# Reading an antibody interface on a UvrD-like helicase domain

The target comes from a *Vallitalea longa* protein containing a UvrD-like helicase C-terminal domain. The site spans two helical stretches, a short strand and neighbouring loops, and the binder is an antibody Fv.

Target sequence: MHFCSEEKELEYISNEISTRLYKKYNLKDIAIIARKKGQLYNAKDFLIKRGVNADIIDKRNPNFDNDSVKLITMHSIKGLEFNVVMIIGVNKDIIPILKK

Starting design: VH: DVQLQESGPSLVKPSQTLSLTCSVTGDKSSSDYWSWIRKFPGNRLEYMGYVPSRGDTIYNPSLKSRISITRDTSKNQYYLDLNSVTTEDTATYYCANFVRRYWGQGTLVTVSA VL: DIVLTQSPATLSVTPGNSVSLSCRASQSVEFALHWYQQKSHESPRLLIKYASKRASGIPSRFSGSGSGTDFTLSINSVETEDFGMYFCQQRGGGPGTFGGGTKLEIK

This is the structural model for those sequences.
Amino acid sequence: MHFCSEEKELEYISNEISTRLYKKYNLKDIAIIARKKGQLYNAKDFLIKRGVNADIIDKRNPNFDNDSVKLITMHSIKGLEFNVVMIIGVNKDIIPILKK
Amino acid sequence: DVQLQESGPSLVKPSQTLSLTCSVTGDKSSSDYWSWIRKFPGNRLEYMGYVPSRGDTIYNPSLKSRISITRDTSKNQYYLDLNSVTTEDTATYYCANFVRRYWGQGTLVTVSA
Amino acid sequence: DIVLTQSPATLSVTPGNSVSLSCRASQSVEFALHWYQQKSHESPRLLIKYASKRASGIPSRFSGSGSGTDFTLSINSVETEDFGMYFCQQRGGGPGTFGGGTKLEIK
């Protein structure tokens, strides 16, 4: 999928979660990956505004059990498993949604 | 083991500012999504606003001219100021986490001359 | 401005019987609809999140269904501890809003 902006990418992801993915998966089994932590904070606020709880996972707050979408940097996802993984924030092109 | 405790006056005069404090213990995740909700006589609940992780506080549009929600993350305290109150602002005021949905015990504030 | 209309306003039931409570939204909130219980002199307690998922520690006799604009809370075999107020809450658009509540009382 090609998107004009990070906002449109997040809107697409939010709609997918709210219409299709929540029927098959728990929110805690969905991960959104970005290169920079700042992008994760933006995604968190966007999703929460749209009624989708999300938590940033890092070594200080490794809470995987909350019923929330997990926001993780590319470096921090090593060794973790999720049913759905989506990558955001490529400057020129939006990274396609990946399923595990 | 998260505990939320509202504190402040139980009686406020019309036209004054209602000021409340929410103290949070057991949750050290900084400043995210703390909010205020009130319950009127007759059981109507109204969402007042929340503090996001970044950006400005999000307010209920019906209150935005009179409301301020602020925080002191070093004290784990969150504050509500509601200006120019009337008897219609009489309610039980709750602090709550918008995301994790923990609620405090609530504090009744009566606005009366 | 999403309005949540709960019906009925009051529901009288004999313990052991089952009930359904309705919440209708003025526009779609997709799955972002949550149910709370509030007993006298207590804070609201989260029962159901995201239309159909029980919150931690909630008995299996509580269940939720629906999406978009029409939502139902079901209580199978009501127990005496279940009497009180029930509120739906939406977070699908704007600041969150609440329904007017349904009072569940003993028949």

Binder residues carry H: for the heavy chain or L: for the light chain, and target residues have no prefix. Numbering runs sequentially along each chain. All structures and shifts in binding here are computed, and none is confirmed by measurement.

Each variant is built on, and compared with, the best design so far, called the template.

## The light-chain face and the D67 loop

Problem: Which is predicted to bind more tightly, the template or a variant with H:F98I and L:K53N?

Solution: The template, by a wide margin. H:F98 in CDR-H3 rests against I48, and L:K53 in CDR-L2 forms a salt bridge with D67 that neutral asparagine cannot make. The variant cannot be placed reliably on the target, so either change could be responsible.

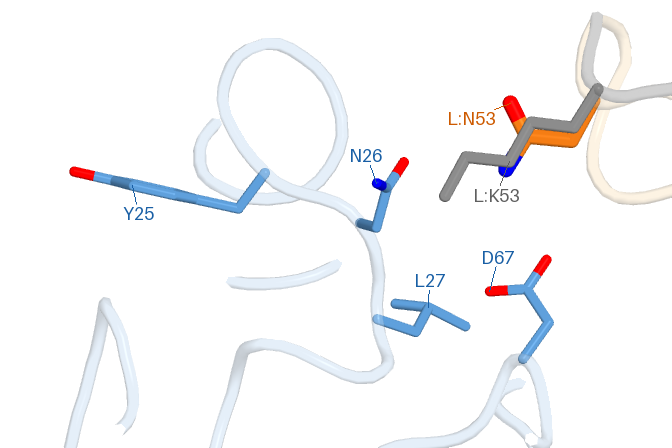
L:K53N near N26, L27 and D67, with the variant laid onto the template's pose, the old side chain gray, the new one orange and target residues blue. In every panel, a dashed line is a polar contact in that particular model; the description keeps to bonds found in a majority of the models.

Problem: Do L:E30L and L:G94L together enhance predicted binding?

Solution: Yes, greatly, and this variant becomes the template. In CDR-L1, L:L30 trades glutamate's hydrogen bond to S18 for packing across S18 and T19. In CDR-L3, L:L94 reaches K49, where glycine makes no steady contact. The added nonpolar contact probably outweighs the loss of L:Y50's packing against D67, though neither leucine can take sole credit.

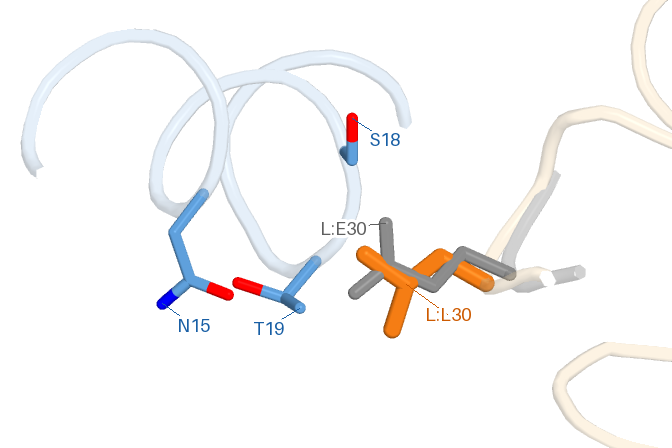
L:E30L beside N15, S18 and T19.

Problem: Does a variant with L:K49Q and L:R91Y retain less predicted affinity than the template?

Solution: Yes, far less. Framework residue L:K49 forms a salt bridge with D67, which glutamine only grazes. In CDR-L3, L:Y91 keeps the backbone hydrogen bond with G51 but loses arginine's bond to N53. Either polar loss could matter.

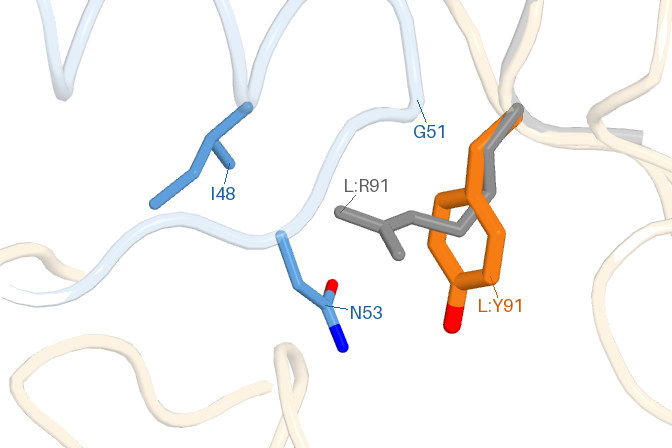
L:R91Y with I48, G51 and N53.

Problem: If the template acquires H:T57A and L:L30G, which way does modelled binding move?

Solution: Sharply downward. Neither residue at CDR-H2 position H:57 touches the target steadily, while L:G30 gives up leucine's packing against S18 and T19. That makes the glycine the likelier cause, although hydrogen bonds to D45 and N53 also disappear elsewhere.

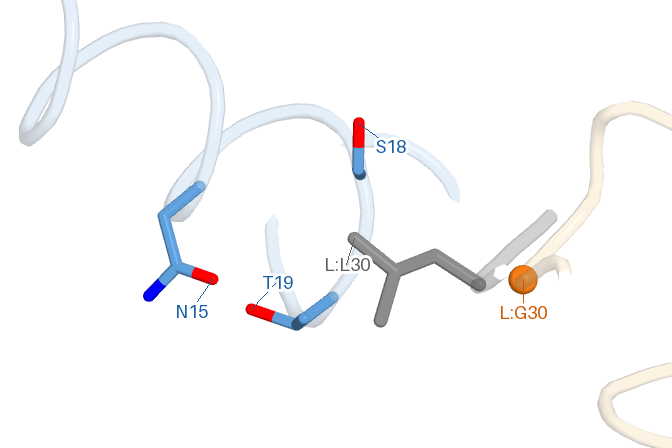
L:L30G beside N15, S18 and T19.

## The D45 helix and the aromatic contacts

Problem: Would you expect H:P52N and H:R101E to loosen the binder's hold?

Solution: No, the predicted hold tightens, and both changes join the template. Position H:52 in CDR-H2 only brushes D45 before and after, and H:101 in CDR-H3 loses a faint contact with N53. Elsewhere, L:Y50 gains a hydrogen bond to N53, while H:S53 and H:R54 lose theirs to D45. These contacts do not explain the gain.

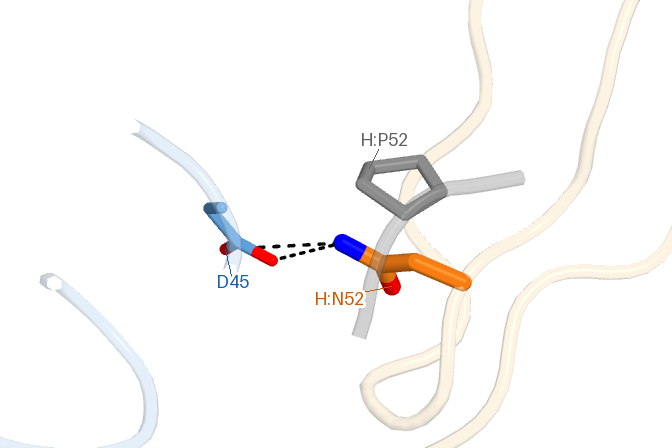
H:P52N next to D45.

Problem: Compare a variant carrying L:F31L and L:G92S with the template: which is computed to bind more tightly?

Solution: The template, by far. The ring of L:F31 in CDR-L1 lies against S18, Y22, L27 and V52, whereas leucine reaches only S18 and Y22. Position L:92 in CDR-L3 skims K49, R50 and G51 either way. Lost packing may contribute, but so may replacing a flexible glycine.

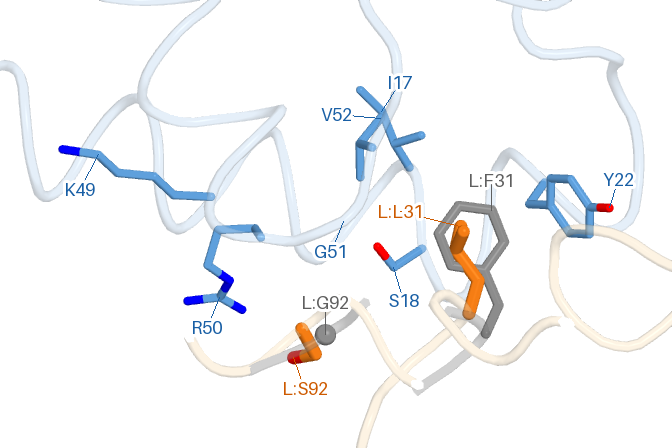
L:F31L and L:G92S among S18, Y22, K49, R50, G51 and V52.

Problem: Does combining H:Y33W with L:Y50D enhance modelled binding?

Solution: No, it reduces it greatly. H:Y33 in CDR-H1 sits against K44 and I48 and hydrogen-bonds to D45. L:Y50 in CDR-L2 touches L27 and hydrogen-bonds to N53. Tryptophan is bulkier and lacks the hydroxyl, while aspartate replaces a ring with a charge. Either could disrupt the fit, but the variant has no dependable pose to inspect.

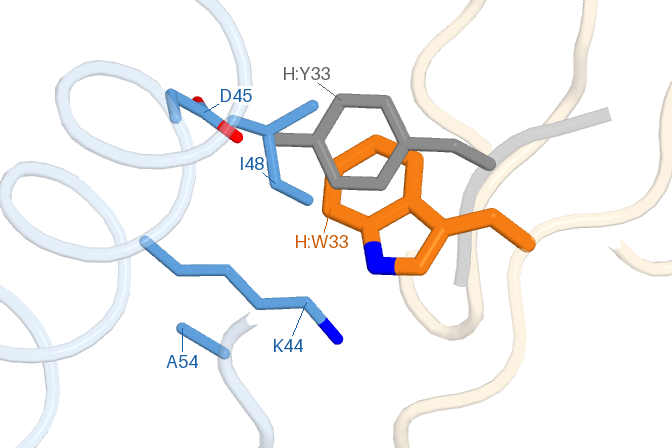
H:Y33W with K44, D45, I48 and A54.

Problem: With H:F98T and L:R91S, does the binder retain less computed affinity?

Solution: Yes, much less. In this template, H:F98 and L:R91 hydrogen-bond through their backbones to N53 and G51 respectively. Small polar residues could in principle do the same, so the larger side chains may help shape the CDR3 loops. The variant's placement is too uncertain to check this.

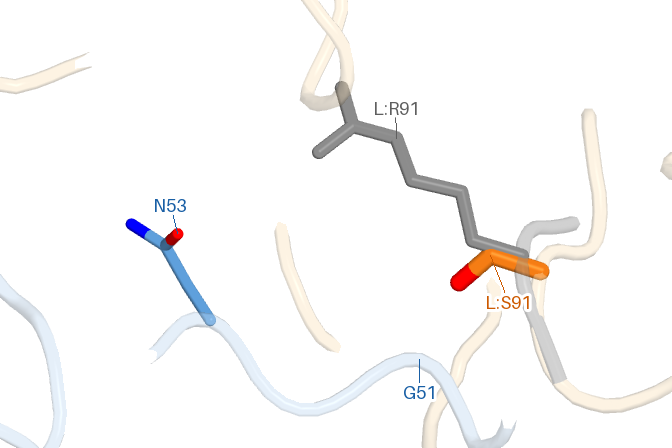
L:R91S near G51 and N53.

## The A54 strand and the K49 edge

Problem: Suppose the template acquires H:V99Q. In which direction is binding expected to move?

Solution: Upward, and the change is carried forward. H:V99 in CDR-H3 offers a backbone hydrogen bond to N53. Glutamine keeps it, nestles against I48 and N53, bonds to the backbone of A54, and adds a bond from its own backbone to N66. Elsewhere, H:S31 gains a hydrogen bond to K44 and L:Y50 loses one to N53. This lone change earns the credit, probably because its longer side chain brings an amide within reach of the strand's backbone.

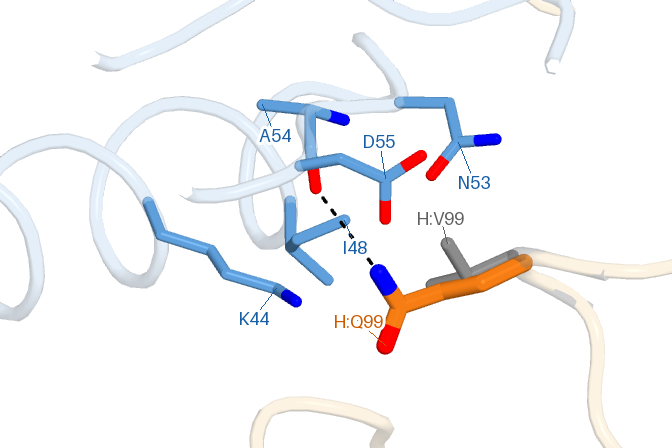
H:V99Q among K44, I48, N53, A54 and D55.

Problem: Should H:I58M and L:F31G loosen the predicted hold?

Solution: Yes, it loosens. In CDR-H2, methionine loses H:I58's contact with K49. L:G31 leaves L27 and V52 and hardly reaches S18 and Y22, while contacts around N66 and D67 also thin out. Removing the whole side chain at L:31 is a plausible cause, though it is not tested alone.

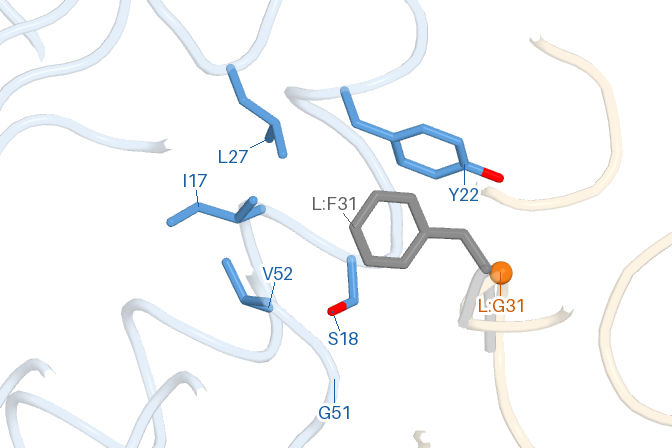
L:F31G facing S18, Y22, L27 and V52.

Problem: Which has the tighter modelled binding, the H:I58Y variant or the template?

Solution: Neither; they look about equivalent, and the template stays. Tyrosine loses isoleucine's packing against K49, and hydrogen bonds to N42, N66 and the D45 backbone drop out elsewhere. These particular contacts appear dispensable here.

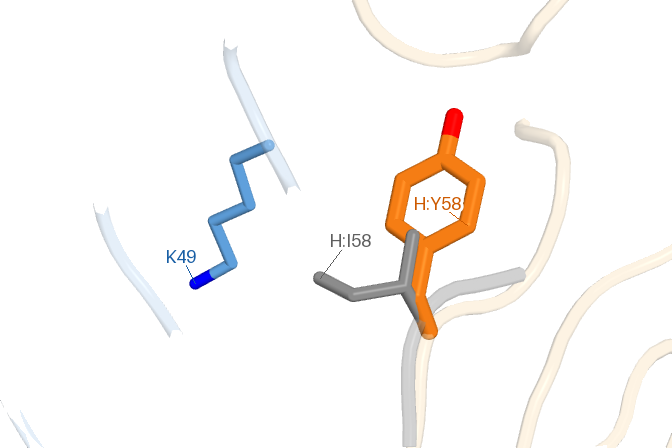
H:I58Y beside K49.

Problem: Are H:Y50D and L:L94W predicted to enhance binding?

Solution: No, they reduce it substantially. H:Y50 in CDR-H2 lightly touches D45 and K49, while aspartate makes no steady contact. Tryptophan at L:94 only grazes K49, suggesting a poorer fit than leucine. H:D32 gains a salt bridge with K44, but H:E101 comes close to the like-charged D67. The cost cannot be assigned to one change.

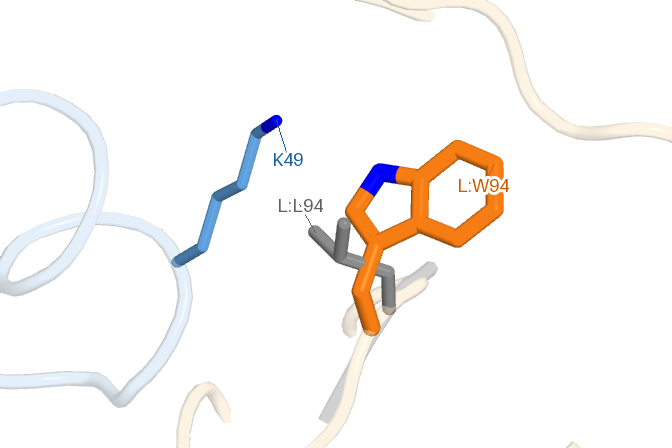
L:L94W beside K49.

## The CDR1 loops, CDR-L3 and the D55 contact

Problem: Does a variant with H:K28D and L:F31N retain less predicted affinity?

Solution: No, it retains about the same, and the template is kept. In CDR-H1, H:D28 loses lysine's backbone hydrogen bond to N61 and just brushes N63. L:N31 gives up L27 and V52 but stays against S18 and Y22, adding a hydrogen bond to S18. At K44, a salt bridge from H:D32 replaces hydrogen bonds from H:S31. The ring at L:31 thus seems replaceable, perhaps because new polar contacts compensate.

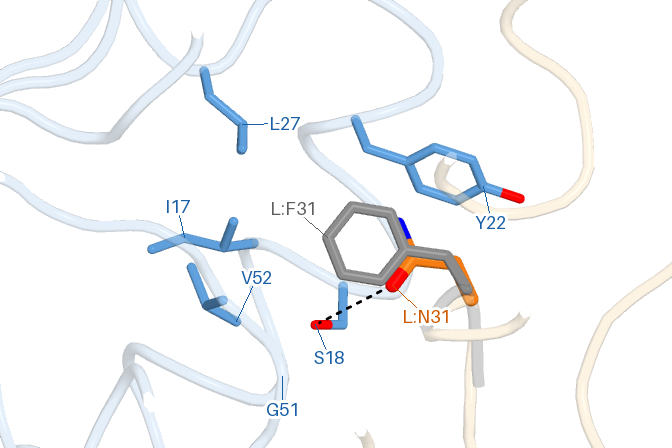
L:F31N facing S18, Y22, L27 and V52.

Problem: If the template takes on H:Y50R and H:R100F, where does computed binding go?

Solution: Steeply downward. H:R100 in CDR-H3 forms a salt bridge with D55, which phenylalanine cannot supply. Arginine at H:50 adds a positive charge where tyrosine skims both D45 and K49. The missing bridge is a reasonable suspect, but no trustworthy pose emerges to support that reading.

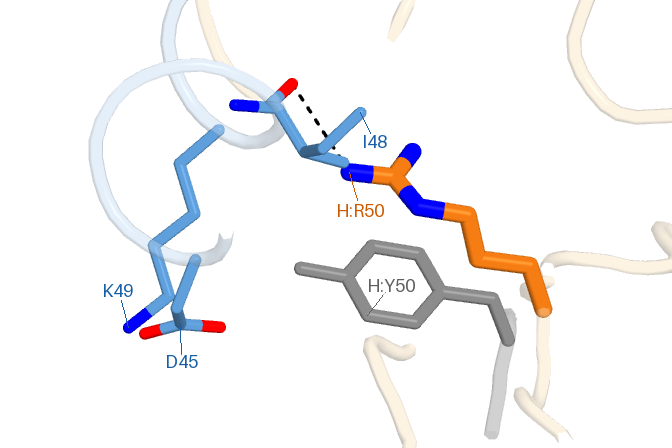
H:Y50R with D45, I48 and K49.

Problem: Would you expect L:R91H and L:L94F to loosen the hold on the target?

Solution: Yes, the modelled hold loosens greatly. Histidine preserves the backbone bond with G51, so that bond alone is evidently not enough. Phenylalanine scarcely meets K49, where leucine packs well. Elsewhere, hydrogen bonds to K44 and N42 disappear, and H:F98 replaces H:Q99 against I48. Either CDR-L3 change may be shifting the wider fit.

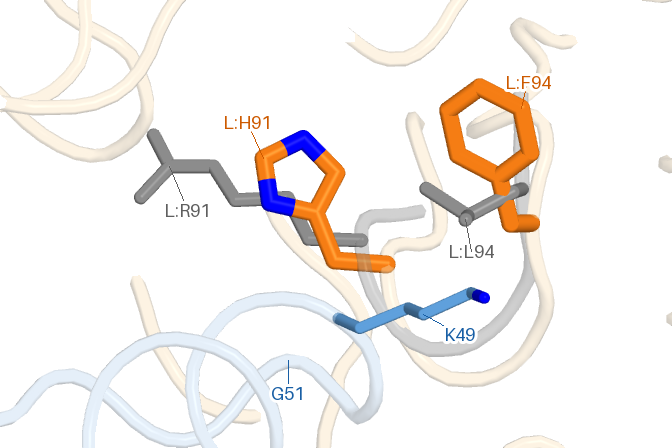
L:R91H and L:L94F near K49 and G51.

Problem: Between the template and a variant with H:Y33W and H:R100V, which is predicted to bind more tightly?

Solution: The template, by a large margin. The changes remove both the tyrosine that engages K44, D45 and I48 and the arginine that pairs with D55. Both losses plausibly hurt, but the variant's position on the target is unresolved.

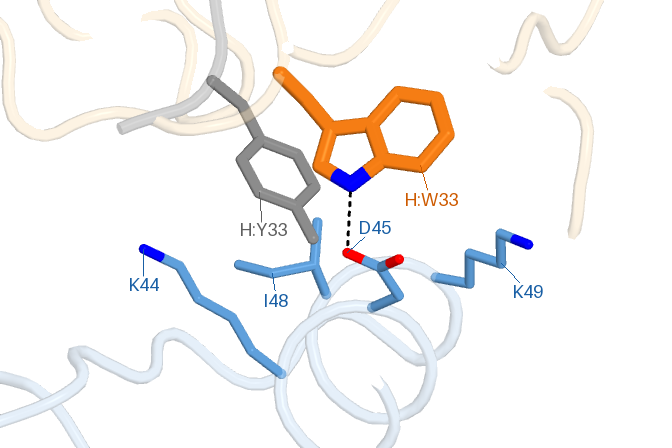
H:Y33W with K44, D45, I48 and K49.

## The whole interface

The best design carries L:E30L, L:G94L, H:P52N, H:R101E and H:V99Q. It is predicted to bind far better than the start, and its interface is modelled with confidence.

Final design: VH: DVQLQESGPSLVKPSQTLSLTCSVTGDKSSSDYWSWIRKFPGNRLEYMGYVNSRGDTIYNPSLKSRISITRDTSKNQYYLDLNSVTTEDTATYYCANFQREYWGQGTLVTVSA VL: DIVLTQSPATLSVTPGNSVSLSCRASQSVLFALHWYQQKSHESPRLLIKYASKRASGIPSRFSGSGSGTDFTLSINSVETEDFGMYFCQQRGGLPGTFGGGTKLEIK

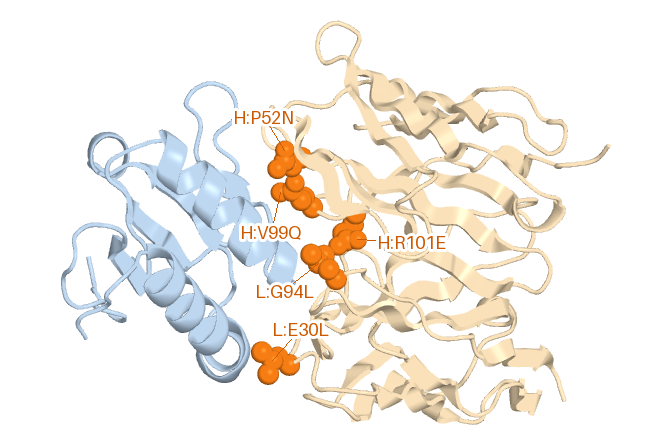
The final complex, with the target pale blue, the binder pale orange and side chains that differ from the start as orange spheres.

What does this target want? The clearest preference in the predictions is for glutamine over valine at H:99, reaching I48, N53 and the A54 backbone. Against the helices they favor leucines at L:30 and L:94, covering S18, T19 and K49. They also favor H:N52 with H:E101, for reasons the contacts leave open.

The remaining evidence comes mostly from paired changes. It favors keeping positive side chains opposite the aspartates: H:R100 at D55, and L:K49 and L:K53 at D67. It also supports tyrosines that both pack and hydrogen-bond at H:33 and L:50, along with H:F98 and L:R91. Position L:31 takes phenylalanine or, alongside H:K28D, asparagine, and H:58 tolerates tyrosine.

The predictions argue against neutralizing those salt bridges, trimming L:30 or L:31 to glycine, putting a charge at H:50, and adding bulk through tryptophan at H:33 or an aromatic ring at L:94.